The starting design was a 94-residue helical minibinder set against the small ribosomal subunit protein uS8 from Chloroflexota.

Target sequence: MSMTDPIADMLTVIRNGILVRREKVDTPHSKLKVSILEILRRSNFIDNYEVSVDGNKKRLQIGLLYDSDKPAIEGLRRVSKPGLRVYMNNKELSKFFGSRGISVISTPEGVMTSQQAWKKGIGGELLCHVW

Starting binder sequence: MSRRLSARQLRVLAMLYIMFFSYYAGDELRGRRVSEEERREGYRRLREALERVYRELGGDREEFRQVAEAFIRHAGLSEREAEELLRAAREVLQ

The two are predicted to dock like this:
């Protein structure tokens, strides 16, 4: 049966917003989403993100980034899913060097790029890939 | 769906995910047509990715088929993408 996947939902909101060239999109807040968005911001895939409060609910407002008529995000994919979790050990992380874009990994030391995890000698759950 | 993949097979599947989408699927959000040169380069990279997957599985044809089938089921490939993947996979095996 279906399982809730808030990360996949956020990525879909971002994808749909870019397809119609929106300036901003919004999604429910979570700490994991913030961690992913900070990586995307630092990597110049999004312009910014802000936390807002609407009553008792926290939301994330995501500023989408375009370079002239091209979106900064060329593509994005959810990799590990509730129905099929994908874990990488440190040895396997170098296999992604030279690929387009970045991979986002959840590790015991936090959410980071695969390159950052490789440098730390750790592995983790491969959350998504953005390019 | 497939819950029978080993940890090694899942890591190889992750490698295929990244290589397929970052190298082959192209600029899905830009909306521009892919040139003939870009199309040939993408297919070449898809072939290389599948050859690498095959080697990582120790040349085991059954495991290779299982990983490729799992990828098709779980990655949400279009009909065209699945056909091209299967064609490239057949070429790797022969």
């Amino acid at each position: 049966m279906s399982m809730t996947d808030p990360i996949a939902d956020m990525l879909t909101v971002i994808r749909n917003g870019i397809l119609v060239r929106r300036e901003k999109v919004d999604t429910p807040h979570s700490k994991l989403k913030v961690s992913i968005l900070e990586i995307l911001r630092r990597s110049n895939f999004i312009d910014n993100y802000e936390v807002s409060v609407d009553g008792n609910k926290k939301r994330l407002q995501i500023g989408l980034l375009y370079d002239s008529d091209k979106p900064a995000i060329e593509g994005l994919r959810r990799v590990s899913k509730p129905g099929l979790r994908v874990y990488m050990n440190n040895k396997e992380l170098s296999k992604f060097f030279g690929s387009r874009g970045i991979s986002v990994i959840s590790t015991p030391e936090g959410v980071m790029t695969s390159q950052q995890a490789w440098k730390k000698g750790i592995g983790g759950e491969l959350l998504c890939h953005v390019w | 769906m497939s819950r029978r993949l080993s940890a090694r097979q899942l890591r190889v599947l992750a490698m295929l995910y990244i290589m397929f989408f970052s190298y082959y699927a192209g600029d899905e959000l830009r909306g521009r047509r892919v040139s003939e040169e870009e199309r040939r380069e993408g297919y070449r990279r898809l072939r290389e990715a599948l050859e690498r997957v095959y080697r990582e599985l120790g040349g085991d044809r059954e495991e290779f088929r299982q990983v490729a089938e799992a990828f098709i089921r779980h990655a949400g490939l279009s009909e065209r993408e699945a056909e091209e993947l299967l064609r490239a996979a057949r070429e790797v095996l022969q």

The binder's first helix lay across the target's strands and reached target F96 on a neighboring helix. The loop that followed ran alongside target E74 and G75. The second helix met target K95, and the third touched target R77, K81 and L84. All structures and effects described here were computed, and none was confirmed by experiment.

## Variant 1: I18Q

Binder I18, in the first helix, packed against target F96, L126 and H129. Changing it to glutamine loosened the predicted hold, and the variant could not be placed with confidence. A polar amide probably suited this largely hydrophobic patch poorly, so the starting design remained the current lead.

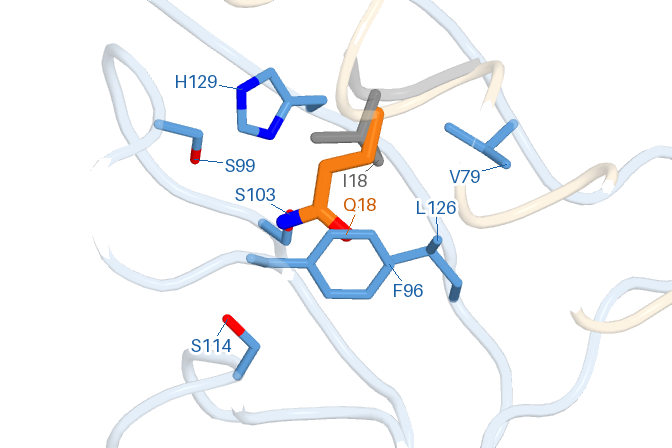
I18Q laid onto the earlier pose near target F96, L126 and H129, with the old side chain gray, the new one orange and target residues blue. Only one of the repeated predictions is pictured each time, with dashes for its possible hydrogen bonds; the text goes by what most predictions agree on, which may be fewer bonds.

## Variant 2: E28H

Consider E28H, at a binder loop residue that rested on target G75 and formed a backbone-to-backbone hydrogen bond with target E74. The mutation left predicted binding about where it was and was not kept. Histidine only grazed target E74, which suggests that the original contacts were dispensable in this design.

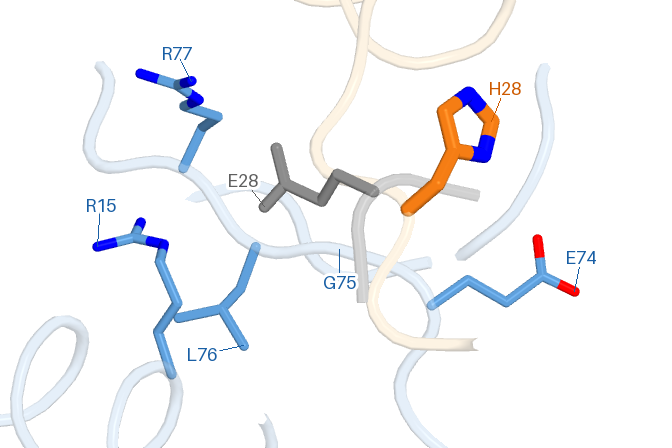
E28H beside target E74, G75 and R77.

## Variant 3: E28K

Were the binder to take on E28K, reversing the charge beside target E74 and G75, the expected result would again be little change. Lysine made no lasting contact with the target and was not adopted. The position seemed to depend little on its charge.

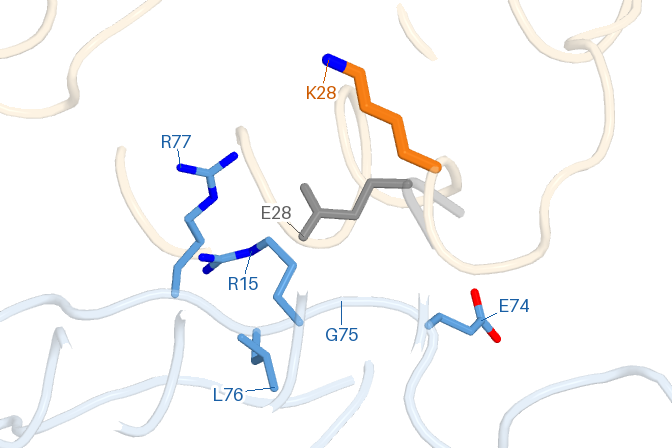
E28K with target R15, E74 and R77.

## Variant 4: L29N

The next loop residue, binder L29, nestled among target I18, L19, I73, E74 and G75, and its backbone hydrogen-bonded to that of E74. With asparagine there, the modelled hold was looser and the pose uncertain. A short polar side chain likely could not replace leucine's hydrophobic packing.

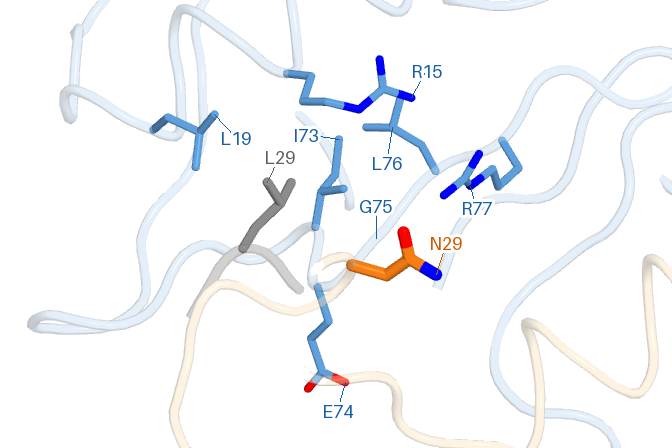
L29N laid onto the earlier pose near target L19, I73 and E74.

## Variant 5: L29V

Consider L29V, which kept a hydrocarbon where leucine had met target I18, L19 and I73. It worsened predicted binding, and no reliable pose emerged. Valine is shorter and branches close to the backbone, so it may have failed to reach into the pocket.

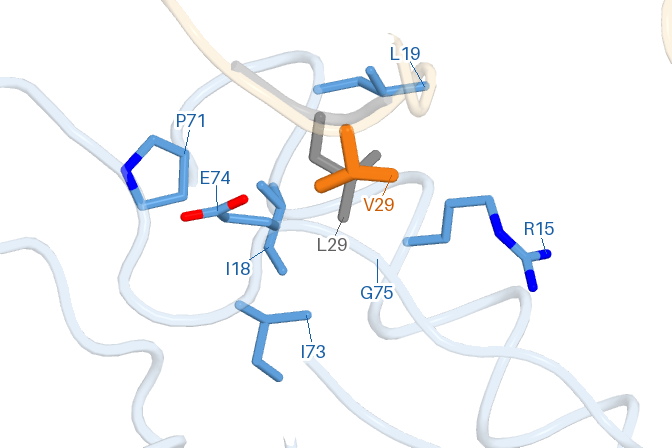
L29V among target I18, L19 and I73.

## Variant 6: L29H

L29H offered a ring to the same target pocket, in place of leucine's branched chain. The predicted result was a loss of binding, with the binder's placement again in doubt. Histidine's ring carries polar nitrogens, which plausibly made it a poor partner for aliphatic neighbors.

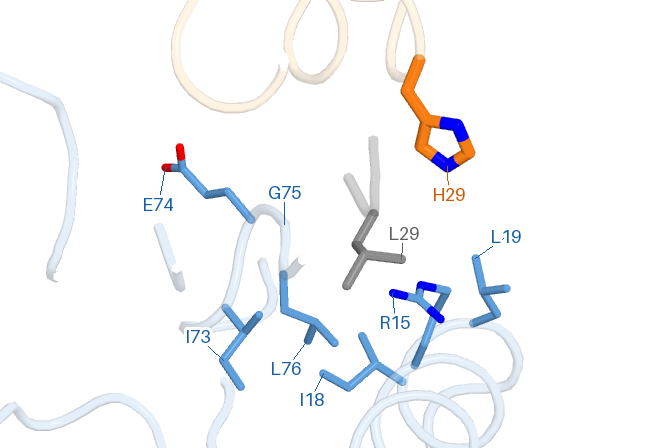
L29H laid onto the earlier pose by target I18, L19 and I73.

## Variant 7: S2F

Binder S2, near the start of the chain, had no stable contact with the target. Changing it to phenylalanine left the computed hold neither tighter nor looser, and the current lead stood. The ring found no partner either, while binder R52 lost its packing on target K95. Added hydrophobic surface seemed of little use so far from the interface.

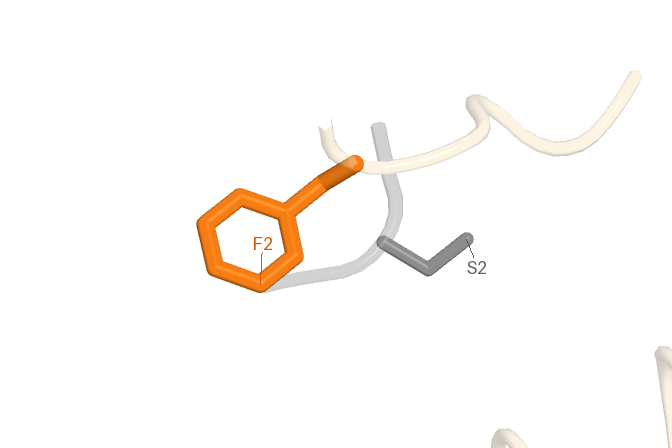
S2F with the old binder laid onto the new pose, and no target residue near enough to draw.

## Variant 8: F21W

Consider F21W in the first helix, where the binder's phenyl ring lay against target R77 and W131. This mutation weakened predicted binding and gave no trustworthy pose. Tryptophan preserved the aromatic character, so its larger ring system may simply have crowded the site.

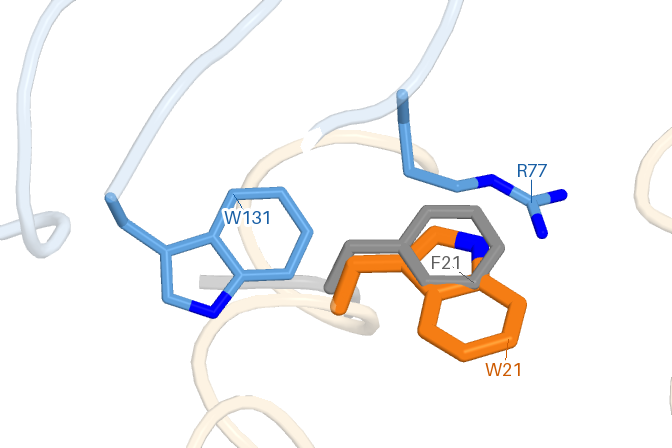
F21W next to target R77 and W131.

## Variant 9: R11A

Binder R11, earlier in that helix, packed on target M88 and E92. Trimming it to alanine improved predicted binding, and the variant became the current lead. Alanine still touched target E92. The contacts did not explain the gain, though arginine had formed no salt bridge to lose, and a small helix-favoring residue may have settled more easily.

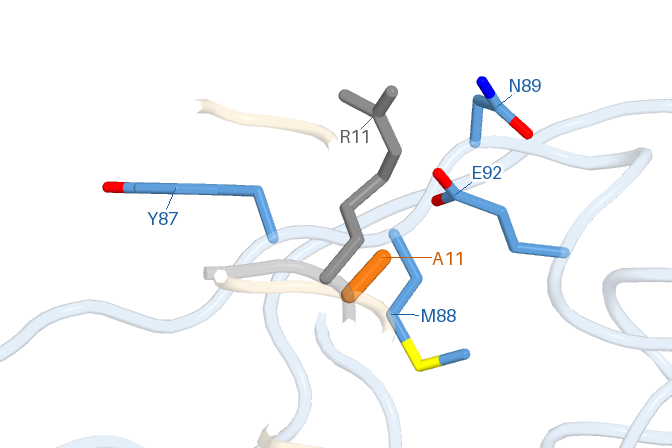
R11A facing target M88 and E92.

## Variant 10: L29A

In the current lead, which now carried R11A, binder L29 still occupied the pocket at target I18, L19 and I73, with its backbone hydrogen-bonded to target R21. Changing it to alanine loosened the predicted hold and left the pose unresolved. A methyl group presumably left much of the pocket empty.

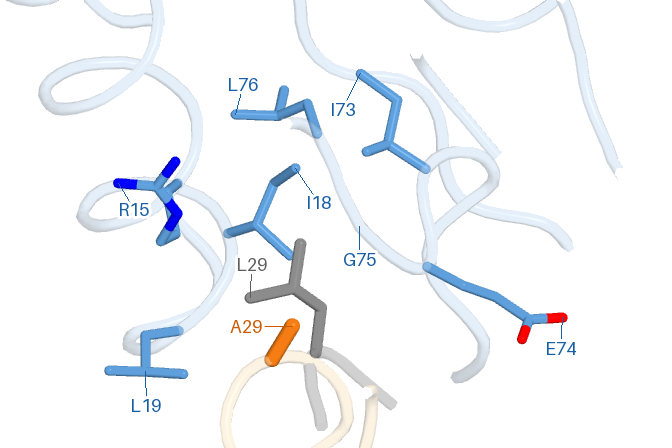
L29A near target I18, L19 and I73.

## Variant 11: S22M

Consider S22M, toward the end of the first helix, where the binder's serine lay against target R100 and made a backbone hydrogen bond to it. Predicted binding worsened, and the complex could not be modelled confidently. The longer methionine may have obstructed this close approach to the target loop.

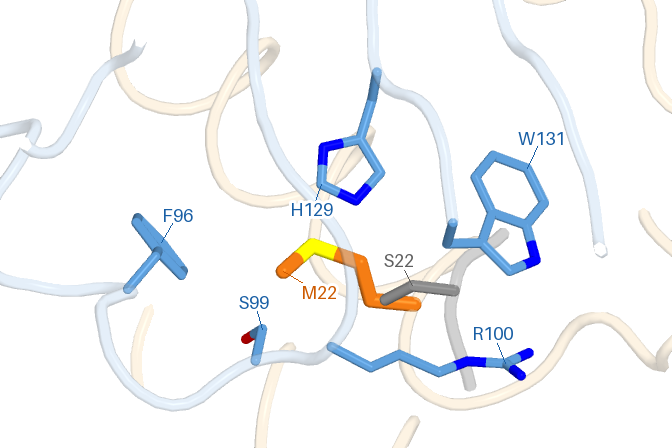
S22M near target S99, R100 and W131.

## Variant 12: L29R

Were the binder to take on L29R, putting a charge where leucine met target I18, L19 and I73, the expected result would be weaker binding. No dependable pose was found. Arginine had ample length, but burying its charged tip among hydrophobic residues was probably costly.

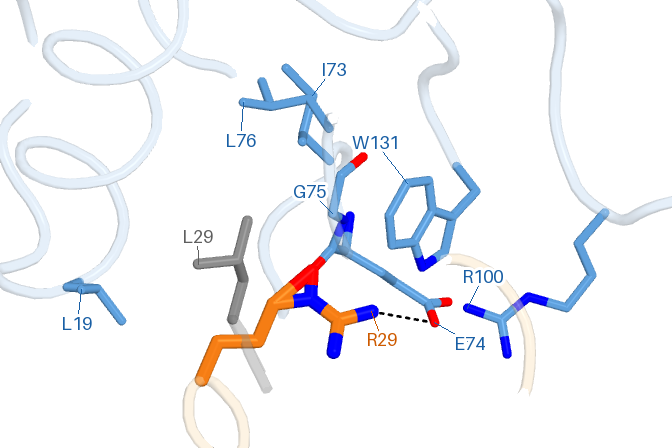
L29R with target L19, I73 and E74.

## Variant 13: M15Y

Binder M15, in the middle of the first helix, packed on target K95 and F96. With tyrosine in its place, the modelled hold was far looser and the pose unreliable. Methionine can bend to fit its neighbors, whereas a broad, rigid ring may have had no room.

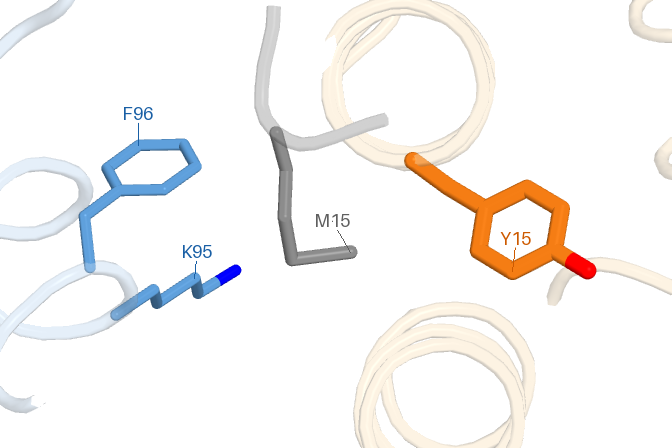
M15Y laid onto the earlier pose against target K95 and F96.

## Variant 14: L10I

Consider L10I, at a first-helix residue that leaned on target L84. It left predicted binding essentially unchanged and was not carried forward. Isoleucine touched target V86 as well as L84, and binder L29 gained contact with target R15, but binder G26 lost its backbone hydrogen bond to target W131. These shifts may have offset one another.

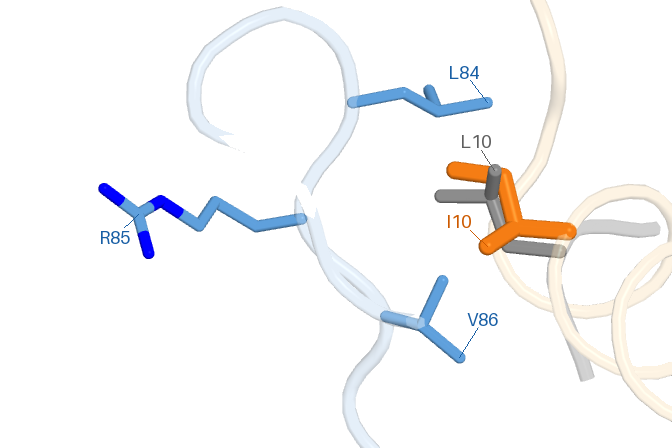
L10I beside target L84 and V86.

## Variant 15: Y23E

Binder Y23 packed on target S99 and R100 and hydrogen-bonded to the backbone of G98 and R100. Replacing it with glutamate gave a predicted improvement in binding, making R11A + Y23E the current lead.

Glutamate kept the packing and the hydrogen bond at target R100 but gave up G98 and S99. Binder S22 also stopped packing on target R100, and binder R30 on target P71. A negative charge beside the arginine may have outweighed these losses, although no salt bridge appeared.

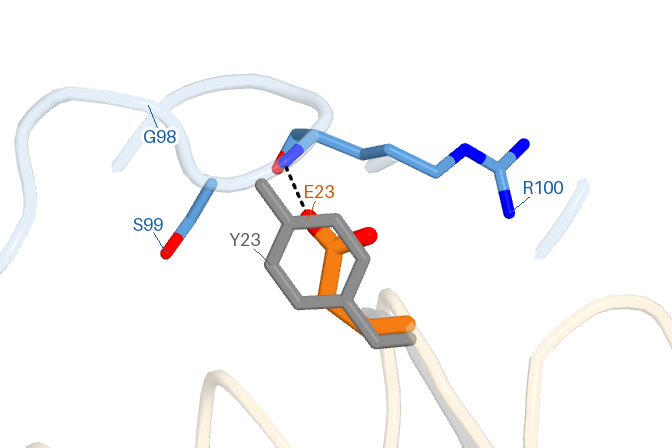
Y23E along target G98, S99 and R100.

## Variant 16: M15Y

M15Y was tried again, now with Y23E present and binder M15 still resting on target K95 and F96. The computed hold was once more far looser, with no convincing pose. The repeat suggested a local misfit of tyrosine that Y23E did not relieve.

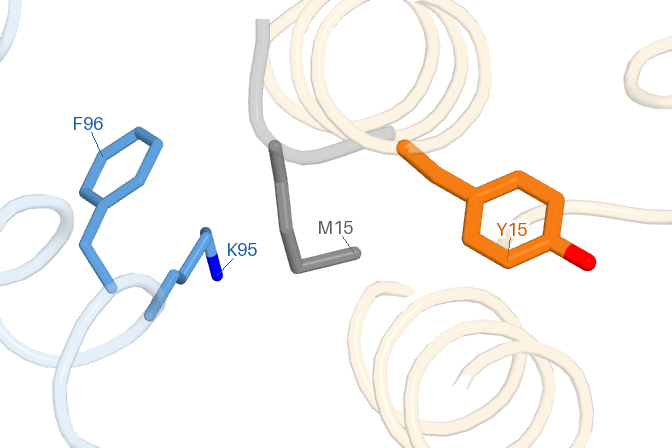
M15Y laid onto the earlier design's pose, with target K95 and F96.

## Variant 17: M15E

Consider M15E, which placed a flexible acid where methionine had touched target K95 and F96. It worsened predicted binding, though less than tyrosine had. Glutamate kept the contact with target F96 but neither packed on K95 nor formed a salt bridge with it. Binder E23 lost its packing on target R100, and binder R52 its hydrogen bond to the backbone of target K95. The site appeared to prefer a side chain that was both pliable and nonpolar.

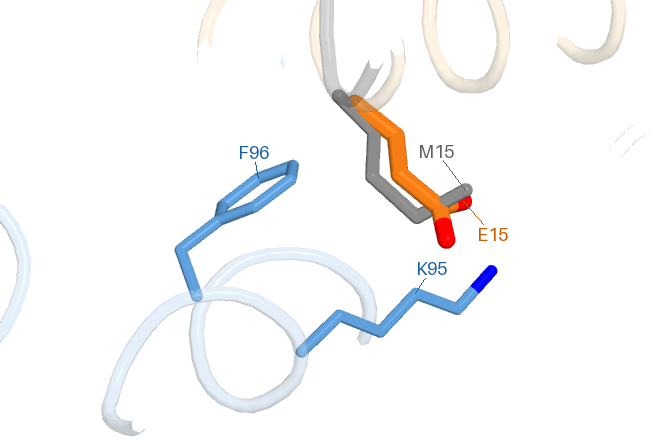
M15E next to target K95 and F96.

## Variant 18: L29F

Binder L29 still sat among target I18, L19, I73, E74 and G75. Exchanging it for phenylalanine gave a large improvement in predicted binding, and R11A + Y23E + L29F became the current lead.

The ring gave up target G75 but kept the other contacts and reached target R15 and L76, while the backbone bond to target R21 held. The surrounding loop contacts shifted too. Binder D27 traded its salt bridge with target R100 for one with K70, and binder E28 packed on target G75 and W131. Binder R30 lost a backbone bond to target R21, along with an unfavorable closeness to the like-charged target K70. Since smaller, polar and charged replacements had all fared worse, the likely explanation was that a larger nonpolar side chain filled the pocket more completely.

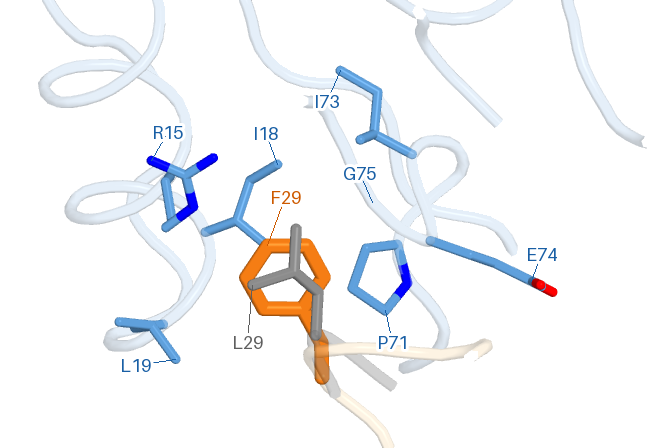
L29F among target R15, I18, L19 and I73.

## Variant 19: A75G

Binder A75, in the third helix, only brushed target R77 in the current lead. Changing it to glycine made the predicted hold far looser and the pose uncertain, so the mutation was dropped. So faint a contact could not explain the loss. Glycine tends to destabilize helices and may have unsettled the binder's own fold.

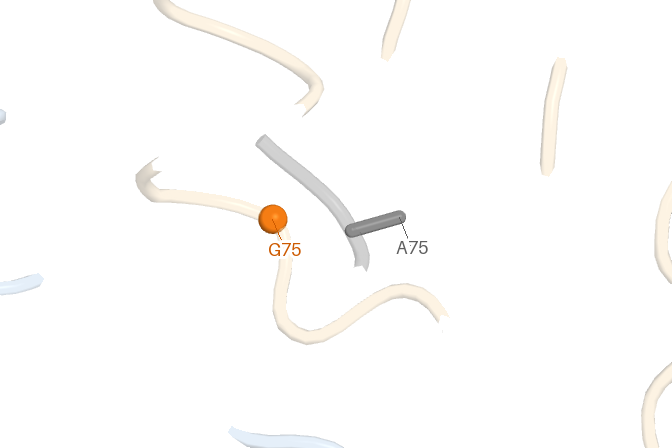
A75G, with no target residue close enough to be shown.

## The resulting design and what the target favors

The best design carried R11A + Y23E + L29F. It was predicted to bind far better than the starting design, and its interface was modelled with confidence.

Final binder sequence: MSRRLSARQLAVLAMLYIMFFSEYAGDEFRGRRVSEEERREGYRRLREALERVYRELGGDREEFRQVAEAFIRHAGLSEREAEELLRAAREVLQ

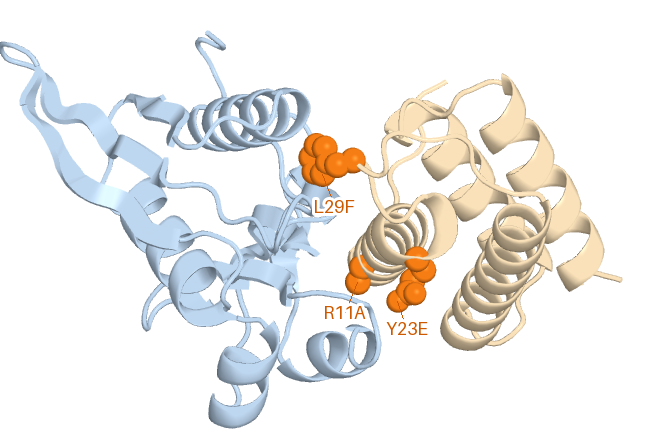
The final complex, with the target pale blue, the binder pale orange and the side chains that differ from the start as orange spheres.

The predictions favored an interface carried by the first helix and the loop after it. Binder position 29 did best with a large nonpolar ring, phenylalanine, in the pocket around target I18, L19 and I73. Along the helix, they favored flexible methionine at 15 against target K95 and F96, hydrophobic isoleucine at 18 against target F96 and H129, and phenylalanine at 21 against target R77 and W131. Around this core, they preferred small residues at binder positions 11 and 22 and glutamate at 23 beside target R100. Binder positions 2, 10 and 28 tolerated the replacements tried, although E28 formed salt bridges with target R15 and R77 in the final design.

The predictions argued against polar or charged side chains at binder positions 15, 18 and 29, against shrinking 29, against extra bulk at 15, 21 and 22, and against glycine at 75.